Side-chain replacements in a minibinder against a Bacteroidota DUF4844 protein

The starting design was a 76-residue minibinder that laid three helices against a DUF4844 domain-containing protein from Bacteroidota. All structures and binding outcomes here were computed, and none was measured.

Target: MIKKVFYLLIFSMFLCCGQSQVAKDSIDMTKYDTFINKEKFRQDPTSFYPGISDPKLLPVLSEKINQAAVDFKNISLNNPTEEKYQGKIREGLNRFSDIYLKLDTEDREKICSYFEELMDIAGVESSGGLLNDFMYGFDPAKKM

Starting design: PPRPPRWFREESSEPDAIRYARKLIEVAPKKAAQAAANGQDPRDVAREYLAYNRARFDGYPEAQELFDRLSAELLA

Predicted complex (target, then binder):
């Protein structure tokens, strides 16, 4: 009986130690606000980026990108995990379904780059293949 | 030269890289058209665009060979 209690205590301590690596103190939350407030899709001749293919899409695209930033910010405040972030990447990419066919390759790549900026803020290493699927396998009628 | 996107570098197979190379080649005529509209030499701008993107395929030998061949054909 005493040995069983001892093993349960060791197991509990092991589980707690495994969860202590959450990088809450390494997340600079002000970077989300900076990201939300900055101009999106600005022309950049040094990278051959001409700006959005259809400038009338700018408000909608910026809103969709900024909603993903709000989602990431909320996760960062509430027990962040890679799976939670990947869920919001999926949800955020699916928001582009109604305009996906109006986007060219450069617009879609820029969208992916904004999600990578959010991943960098959050300390997320992998999208779980979602960004690759957005570029190559996304069917806007089916979503991800 | 530009760093390849992280999603590309970390998650792409050689077939994915071949698809990406073809997509970037398809953009080059748009760069030429934009250059002409802006009073720039369309061939020079397309060449610069293609040269700018070539390093993305470092580590993907088949995609890079394809990119080089299609670039040469487009600029011929």
């Amino acid at each position: 009986m005493i040995k069983k209690v001892f093993y349960l205590l060791i197991f509990s301590m092991f589980l707690c130690c495994g969860q202590s690596q959450v990088a809450k103190d390494s997340i600079d939350m002000t970077k989300y606000d900076t990201f939300i407030n900055k101009e999106k899709f600005r022309q950049d001749p040094t990278s051959f980026y001409p700006g959005i293919s259809d400038p009338k899409l700018l408000p909608v695209l910026s809103e969709k990108i900024n909603q993903a930033a709000v989602d990431f910010k909320n996760i960062s405040l509430n027990n962040p995990t890679e799976e939670k972030y990947q869920g919001k990447i999926r949800e955020g990419l699916n928001r582009f379904s109604d305009i996906y066919l109006k986007l060219d390759t450069e617009d879609r790549e820029k969208i992916c780059s904004y999600f990578e900026e959010l991943m960098d803020i959050a300390g997320v290493e992998s999208s779980g293949g979602l960004l690759n699927d957005f570029m190559y396998g996304f069917d806007p009628a089916k979503k991800m | 030269p530009p760093r390849p996107p992280r999603w590309f570098r970390e998650e792409s197979s050689e077939p994915d890289a071949i698809r990406y190379a073809r997509k970037l080649i398809e953009v080059a005529p748009k760069k030429a058209a934009q250059a002409a509209a802006n009073g720039q030499d369309p061939r020079d701008v397309a060449r610069e665009y293609l040269a700018y993107n070539r390093a993305r395929f470092d580590g993907y030998p088949e995609a890079q060979e394809l990119f080089d061949r299609l670039s040469a054909e487009l600029l011929a």

On the binder's first helix, W7 nestled among target L131, N132, M135 and Y136, while R6 paired with target D120. The second helix ran from target Y136 past T105 and E106 to P50. The third gathered E48, Y49 and Y52 around F48 in a target loop, and R56 met target E109. This was the initial working design.

Together, L24Y and Y52A left the binder's predicted hold far looser. Y52 had rested against target S47 and F48, while L24 had no lasting contact. The variant could not be placed reliably, so the cause may have been the lost ring, the added bulk in the second helix, or both.

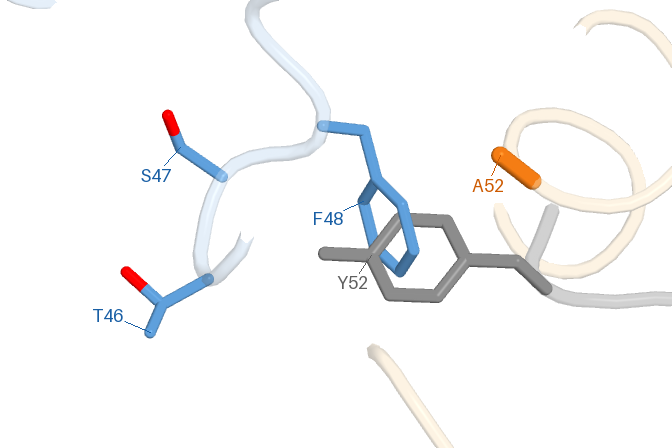
Y52A beside target T46, S47 and F48, with the old side chain gray, the new one orange and target residues blue. Throughout, dashed lines are the polar contacts of just the one model drawn; the description keeps to bonds found in a majority of the models.

The computed outcome for A76Q was a wash, and alanine stayed. Neither side chain at this position, the binder's C-terminal tip, engaged the target.

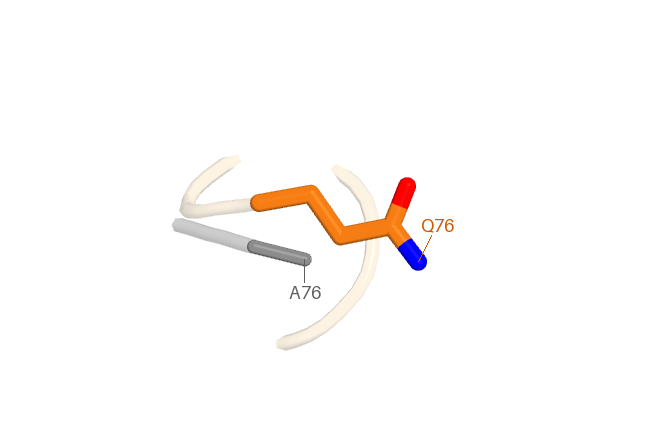
A76Q, with no target residue near enough to draw.

With R6E and K31Q, modelled binding weakened. E6 kept the backbone hydrogen bond to target E116 but lost the salt bridge to D120. Q31 still touched target F48, with a hydrogen bond to E106 replacing a salt bridge. Both replacements took positive charge away from acidic partners, a plausible cost that could not be divided between them.

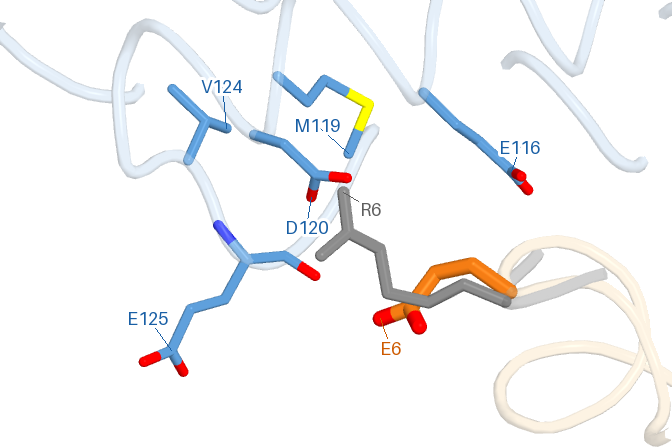
R6E near target E116, M119, D120, V124 and E125.

The predicted effect of R6W with E11G was detrimental. The binder shifted, and W6 settled among target C112, L131, N132, M135 and Y136, giving up the pairing with D120. Binder W7 lost its contacts with L131 and M135, as though the two rings competed for one site. Glycine, meanwhile, made none of E11's hydrogen bonds to target S126, S127 and G129.

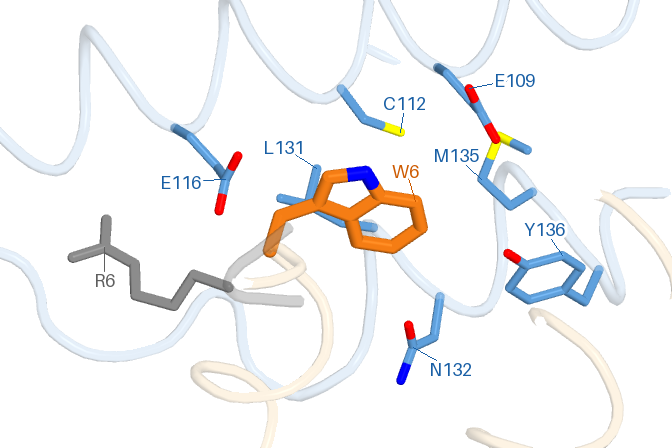
R6W among target C112, E116, L131, N132, M135 and Y136.

Introducing K31G and E48R brought a decline in predicted binding. R48 lay against target F48 as the glutamate had, but G31 lost the lysine's links to target F48 and E106. That loss, perhaps compounded by glycine's tendency to loosen a helix, was a possible cause, though neither replacement was tried alone.

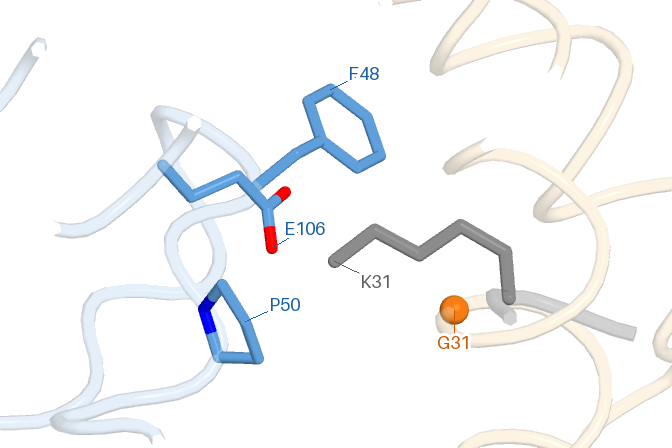
K31G beside target F48, P50 and E106.

The W7F variant's affinity was estimated to be lower than the working design's. Phenylalanine preserved the backbone hydrogen bond to target E116 and still touched N132 and M135, but no longer reached L131 or Y136. The smaller ring apparently covered too little of this largely nonpolar patch.

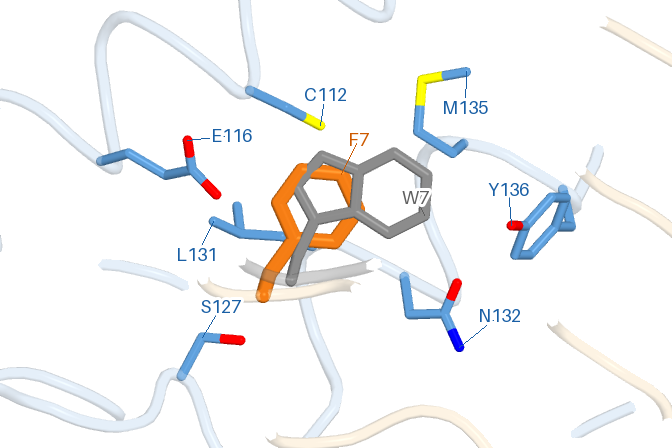
W7F among target E116, L131, N132, M135 and Y136.

N53R tightened the modelled hold, and this variant replaced the start as the working design. The asparagine, on the third helix, had made no sustained contact. Arginine reached across to hydrogen-bond with the backbone of target F48 and form a salt bridge with E106, so both length and charge seemed useful. Binder K31 moved from target F48 toward P50.

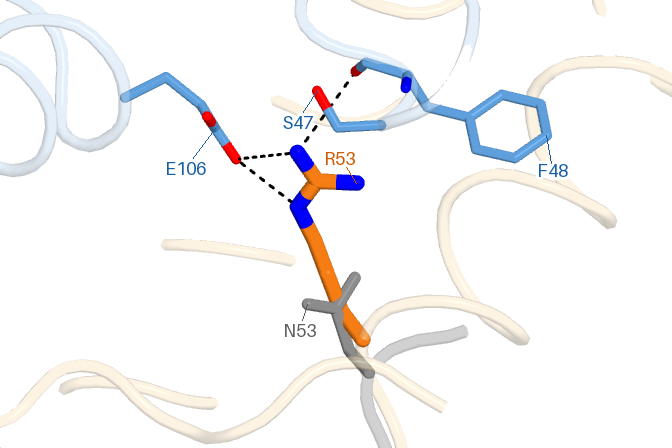
N53R beside target S47, F48 and E106.

For R6H with Y49K, the predicted result was neither gain nor loss, and the pair was set aside. H6 surrendered the arginine's contacts with target E116 and D120 and merely grazed E109. Y49, which by now hydrogen-bonded to target E106, gave way to a lysine that formed a salt bridge there and bonded to the backbone of target F48. A gain on one helix may have offset a loss on another.

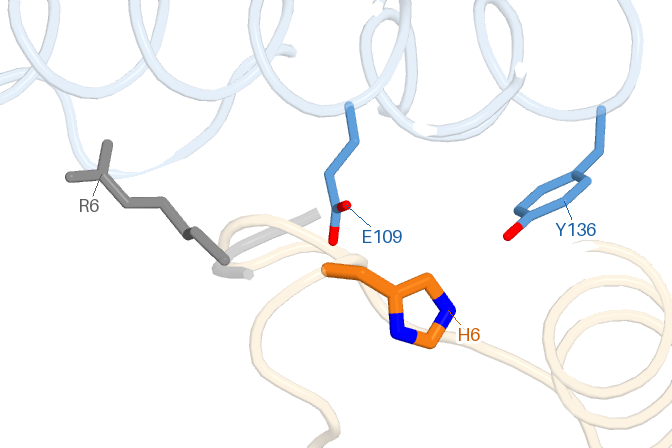
R6H near target E109 and Y136, with the old binder laid onto the new pose.

With Y20M and K31R, computed binding improved, and both entered the working design. M20 kept the tyrosine's contacts with target T105 and Y136 but not its hydrogen bond to E109. R31 retained what the lysine had by then, including salt bridges to target D104 and D107 and a hydrogen bond to the G51 backbone, and also touched S53. Binder W7 gained contact with target C112 and E116. These modest changes did not reveal which replacement helped.

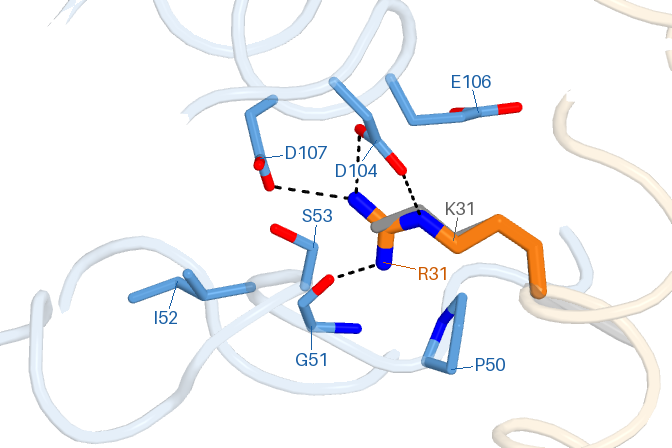
K31R among target P50, G51, S53, D104, E106 and D107.

The effect of V27R with A35L was predicted to be strongly detrimental. R27 traded valine's contact with target D104 for one with T105 and a salt bridge to E106, while L35 touched target F48 as well as P50. Those contacts hardly explained so large a drop. Binder R31, between them on the second helix, lost hold of target G51 and S53, so bulkier neighbors may have displaced it.

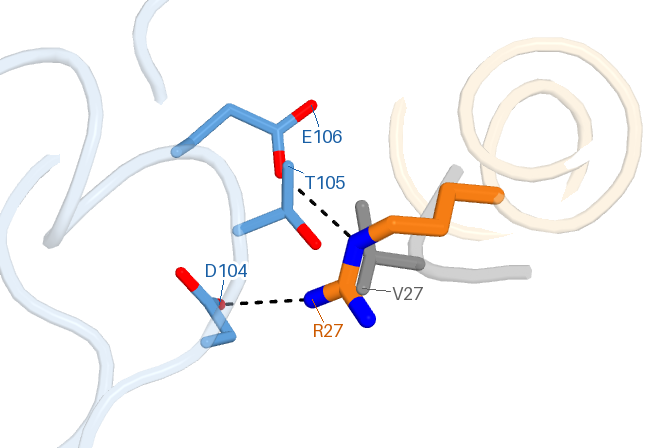
V27R beside target D104, T105 and E106.

Introducing Q34E gave a decline in modelled binding. Glutamine had leaned on target P50, which glutamate only brushed, and binder R31, a turn away, lost its salt bridge to target D107. The new negative charge may have disturbed that arginine's arrangement with its acidic partners.

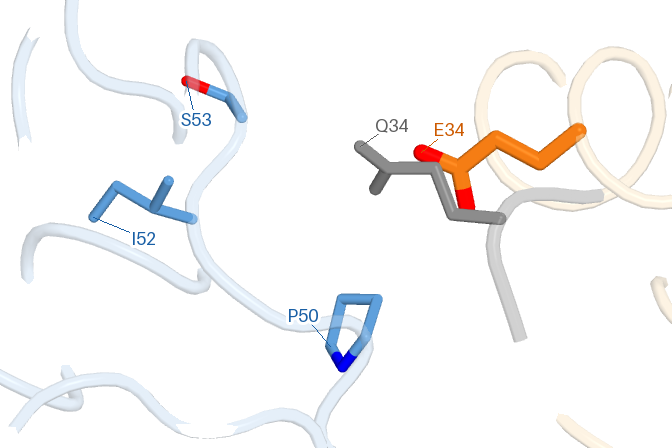
Q34E near target P50, I52 and S53.

The R53E variant's estimated affinity fell below that of the working design. Arginine had been bonding to the backbone of target S47 and F48 and pairing with E106, whereas glutamate found no stable partner. A carboxylate can neither donate those hydrogen bonds nor complement an acid, which probably explained the loss.

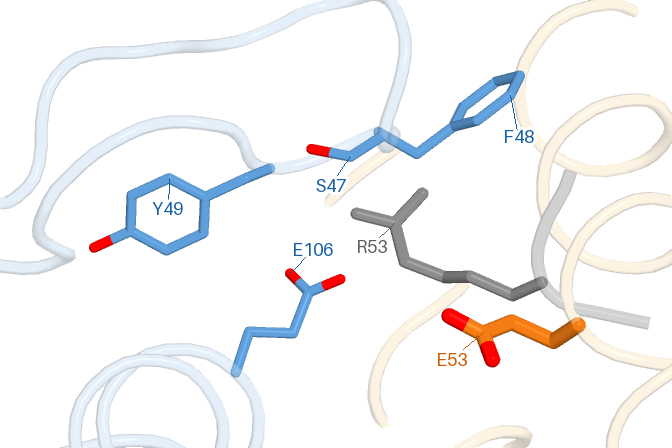
R53E beside target S47, F48, Y49 and E106.

K23L and Y52F left the predicted hold about as it was, and neither was kept. L23 touched target T105 as lysine had, and F52 kept the ring against target S47 and F48, suggesting that the tyrosine hydroxyl mattered little.

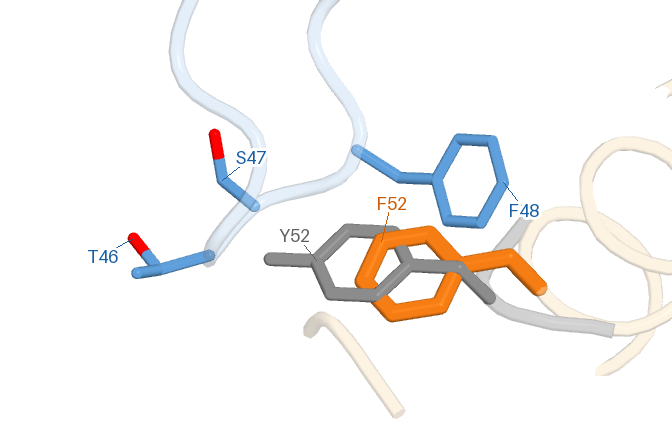
Y52F beside target T46, S47 and F48.

The computed outcome for K23L alone was also a wash, so lysine stayed. Contact with target T105 persisted, and presumably relied on the hydrocarbon part of the side chain more than on its charge.

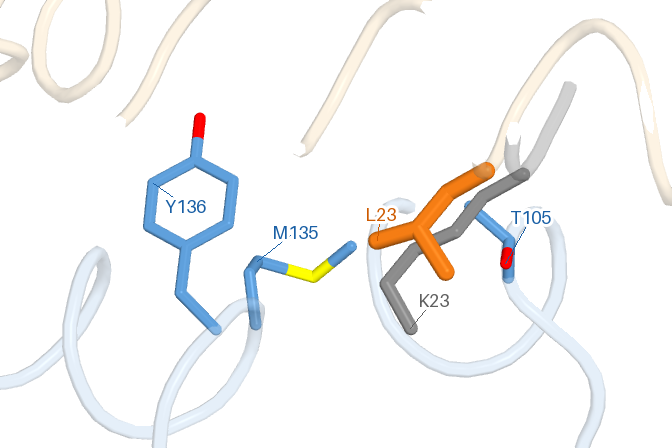
K23L near target T105, M135 and Y136.

With V45F, predicted binding improved, and the replacement joined the working design. Valine, on the third helix, had not engaged the target, but phenylalanine reached target F48 and P50. Aromatic rings sit well against other aromatics and proline, and this fit apparently outweighed the contacts that binder A35 and Y49 lost with the same loop.

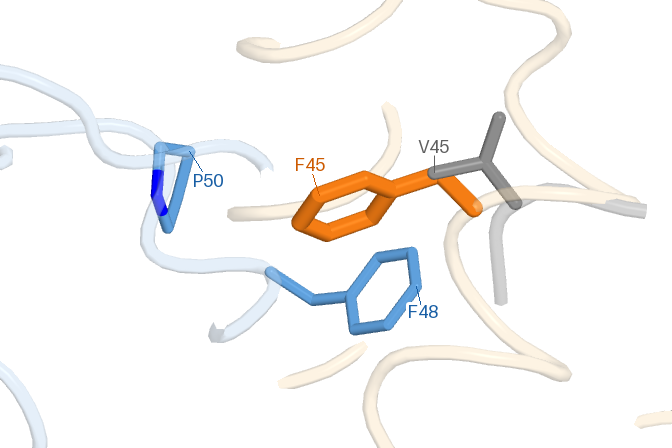
V45F beside target F48 and P50.

R53E, tried again with F45 in place, had a detrimental effect on modelled binding. The hydrogen bonds to the backbone of target S47 and F48 disappeared, and in place of the salt bridge a negative charge sat close to target E106, where repulsion was likely.

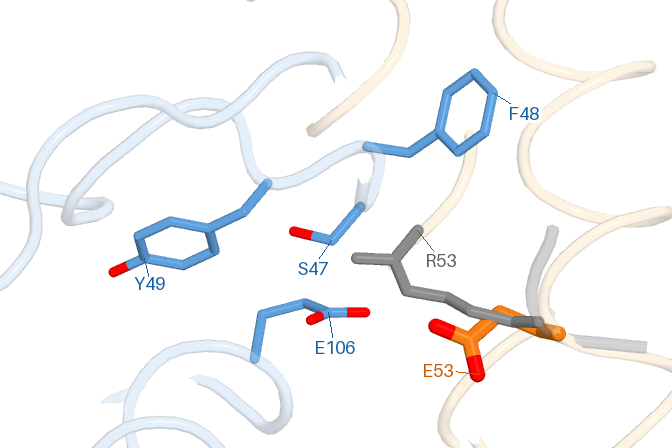
R53E in the F45 background, near target S47, F48, Y49 and E106.

The best design overall carried Y20M, K31R, V45F and N53R. It was predicted to bind far better than the start, with a confidently modelled interface.

Final design: PPRPPRWFREESSEPDAIRMARKLIEVAPKRAAQAAANGQDPRDFAREYLAYRRARFDGYPEAQELFDRLSAELLA

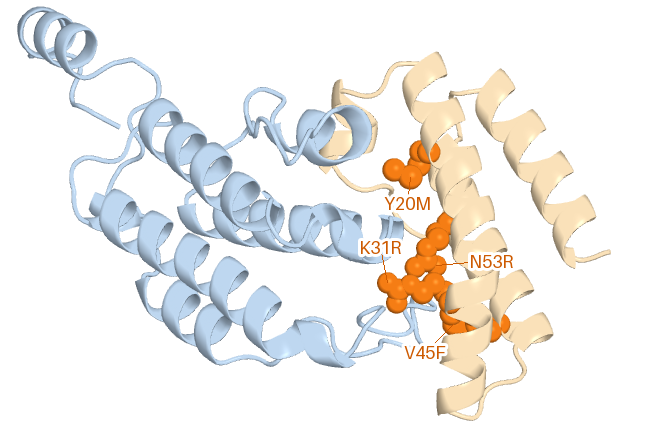
The whole final complex, with the target pale blue, the binder pale orange and side chains that differ from the start as orange spheres.

The predictions favored a binder that covered two nonpolar patches and met the target's acids with well-placed positive charge. At the patch formed by target L131, M135 and Y136, binder position 7 preferred tryptophan to a smaller ring. At the target loop around F48 and P50, phenylalanine at binder position 45 helped, and either tyrosine or phenylalanine served at 52. The clearest charge preference was for arginine at binder position 53, linking that loop's backbone to target E106. Binder R31, facing target D104 and D107, was favored jointly with M20, while positions 23 and 76 tolerated the replacements tried.

The predictions argued against glutamate at binder position 34 or 53. With less certainty, since these replacements came in pairs, they also disfavored removing the charge at 31, the side chain at 11 or the ring at 52, placing an acid or a second tryptophan at 6, and adding bulk at 24, 27 or 35.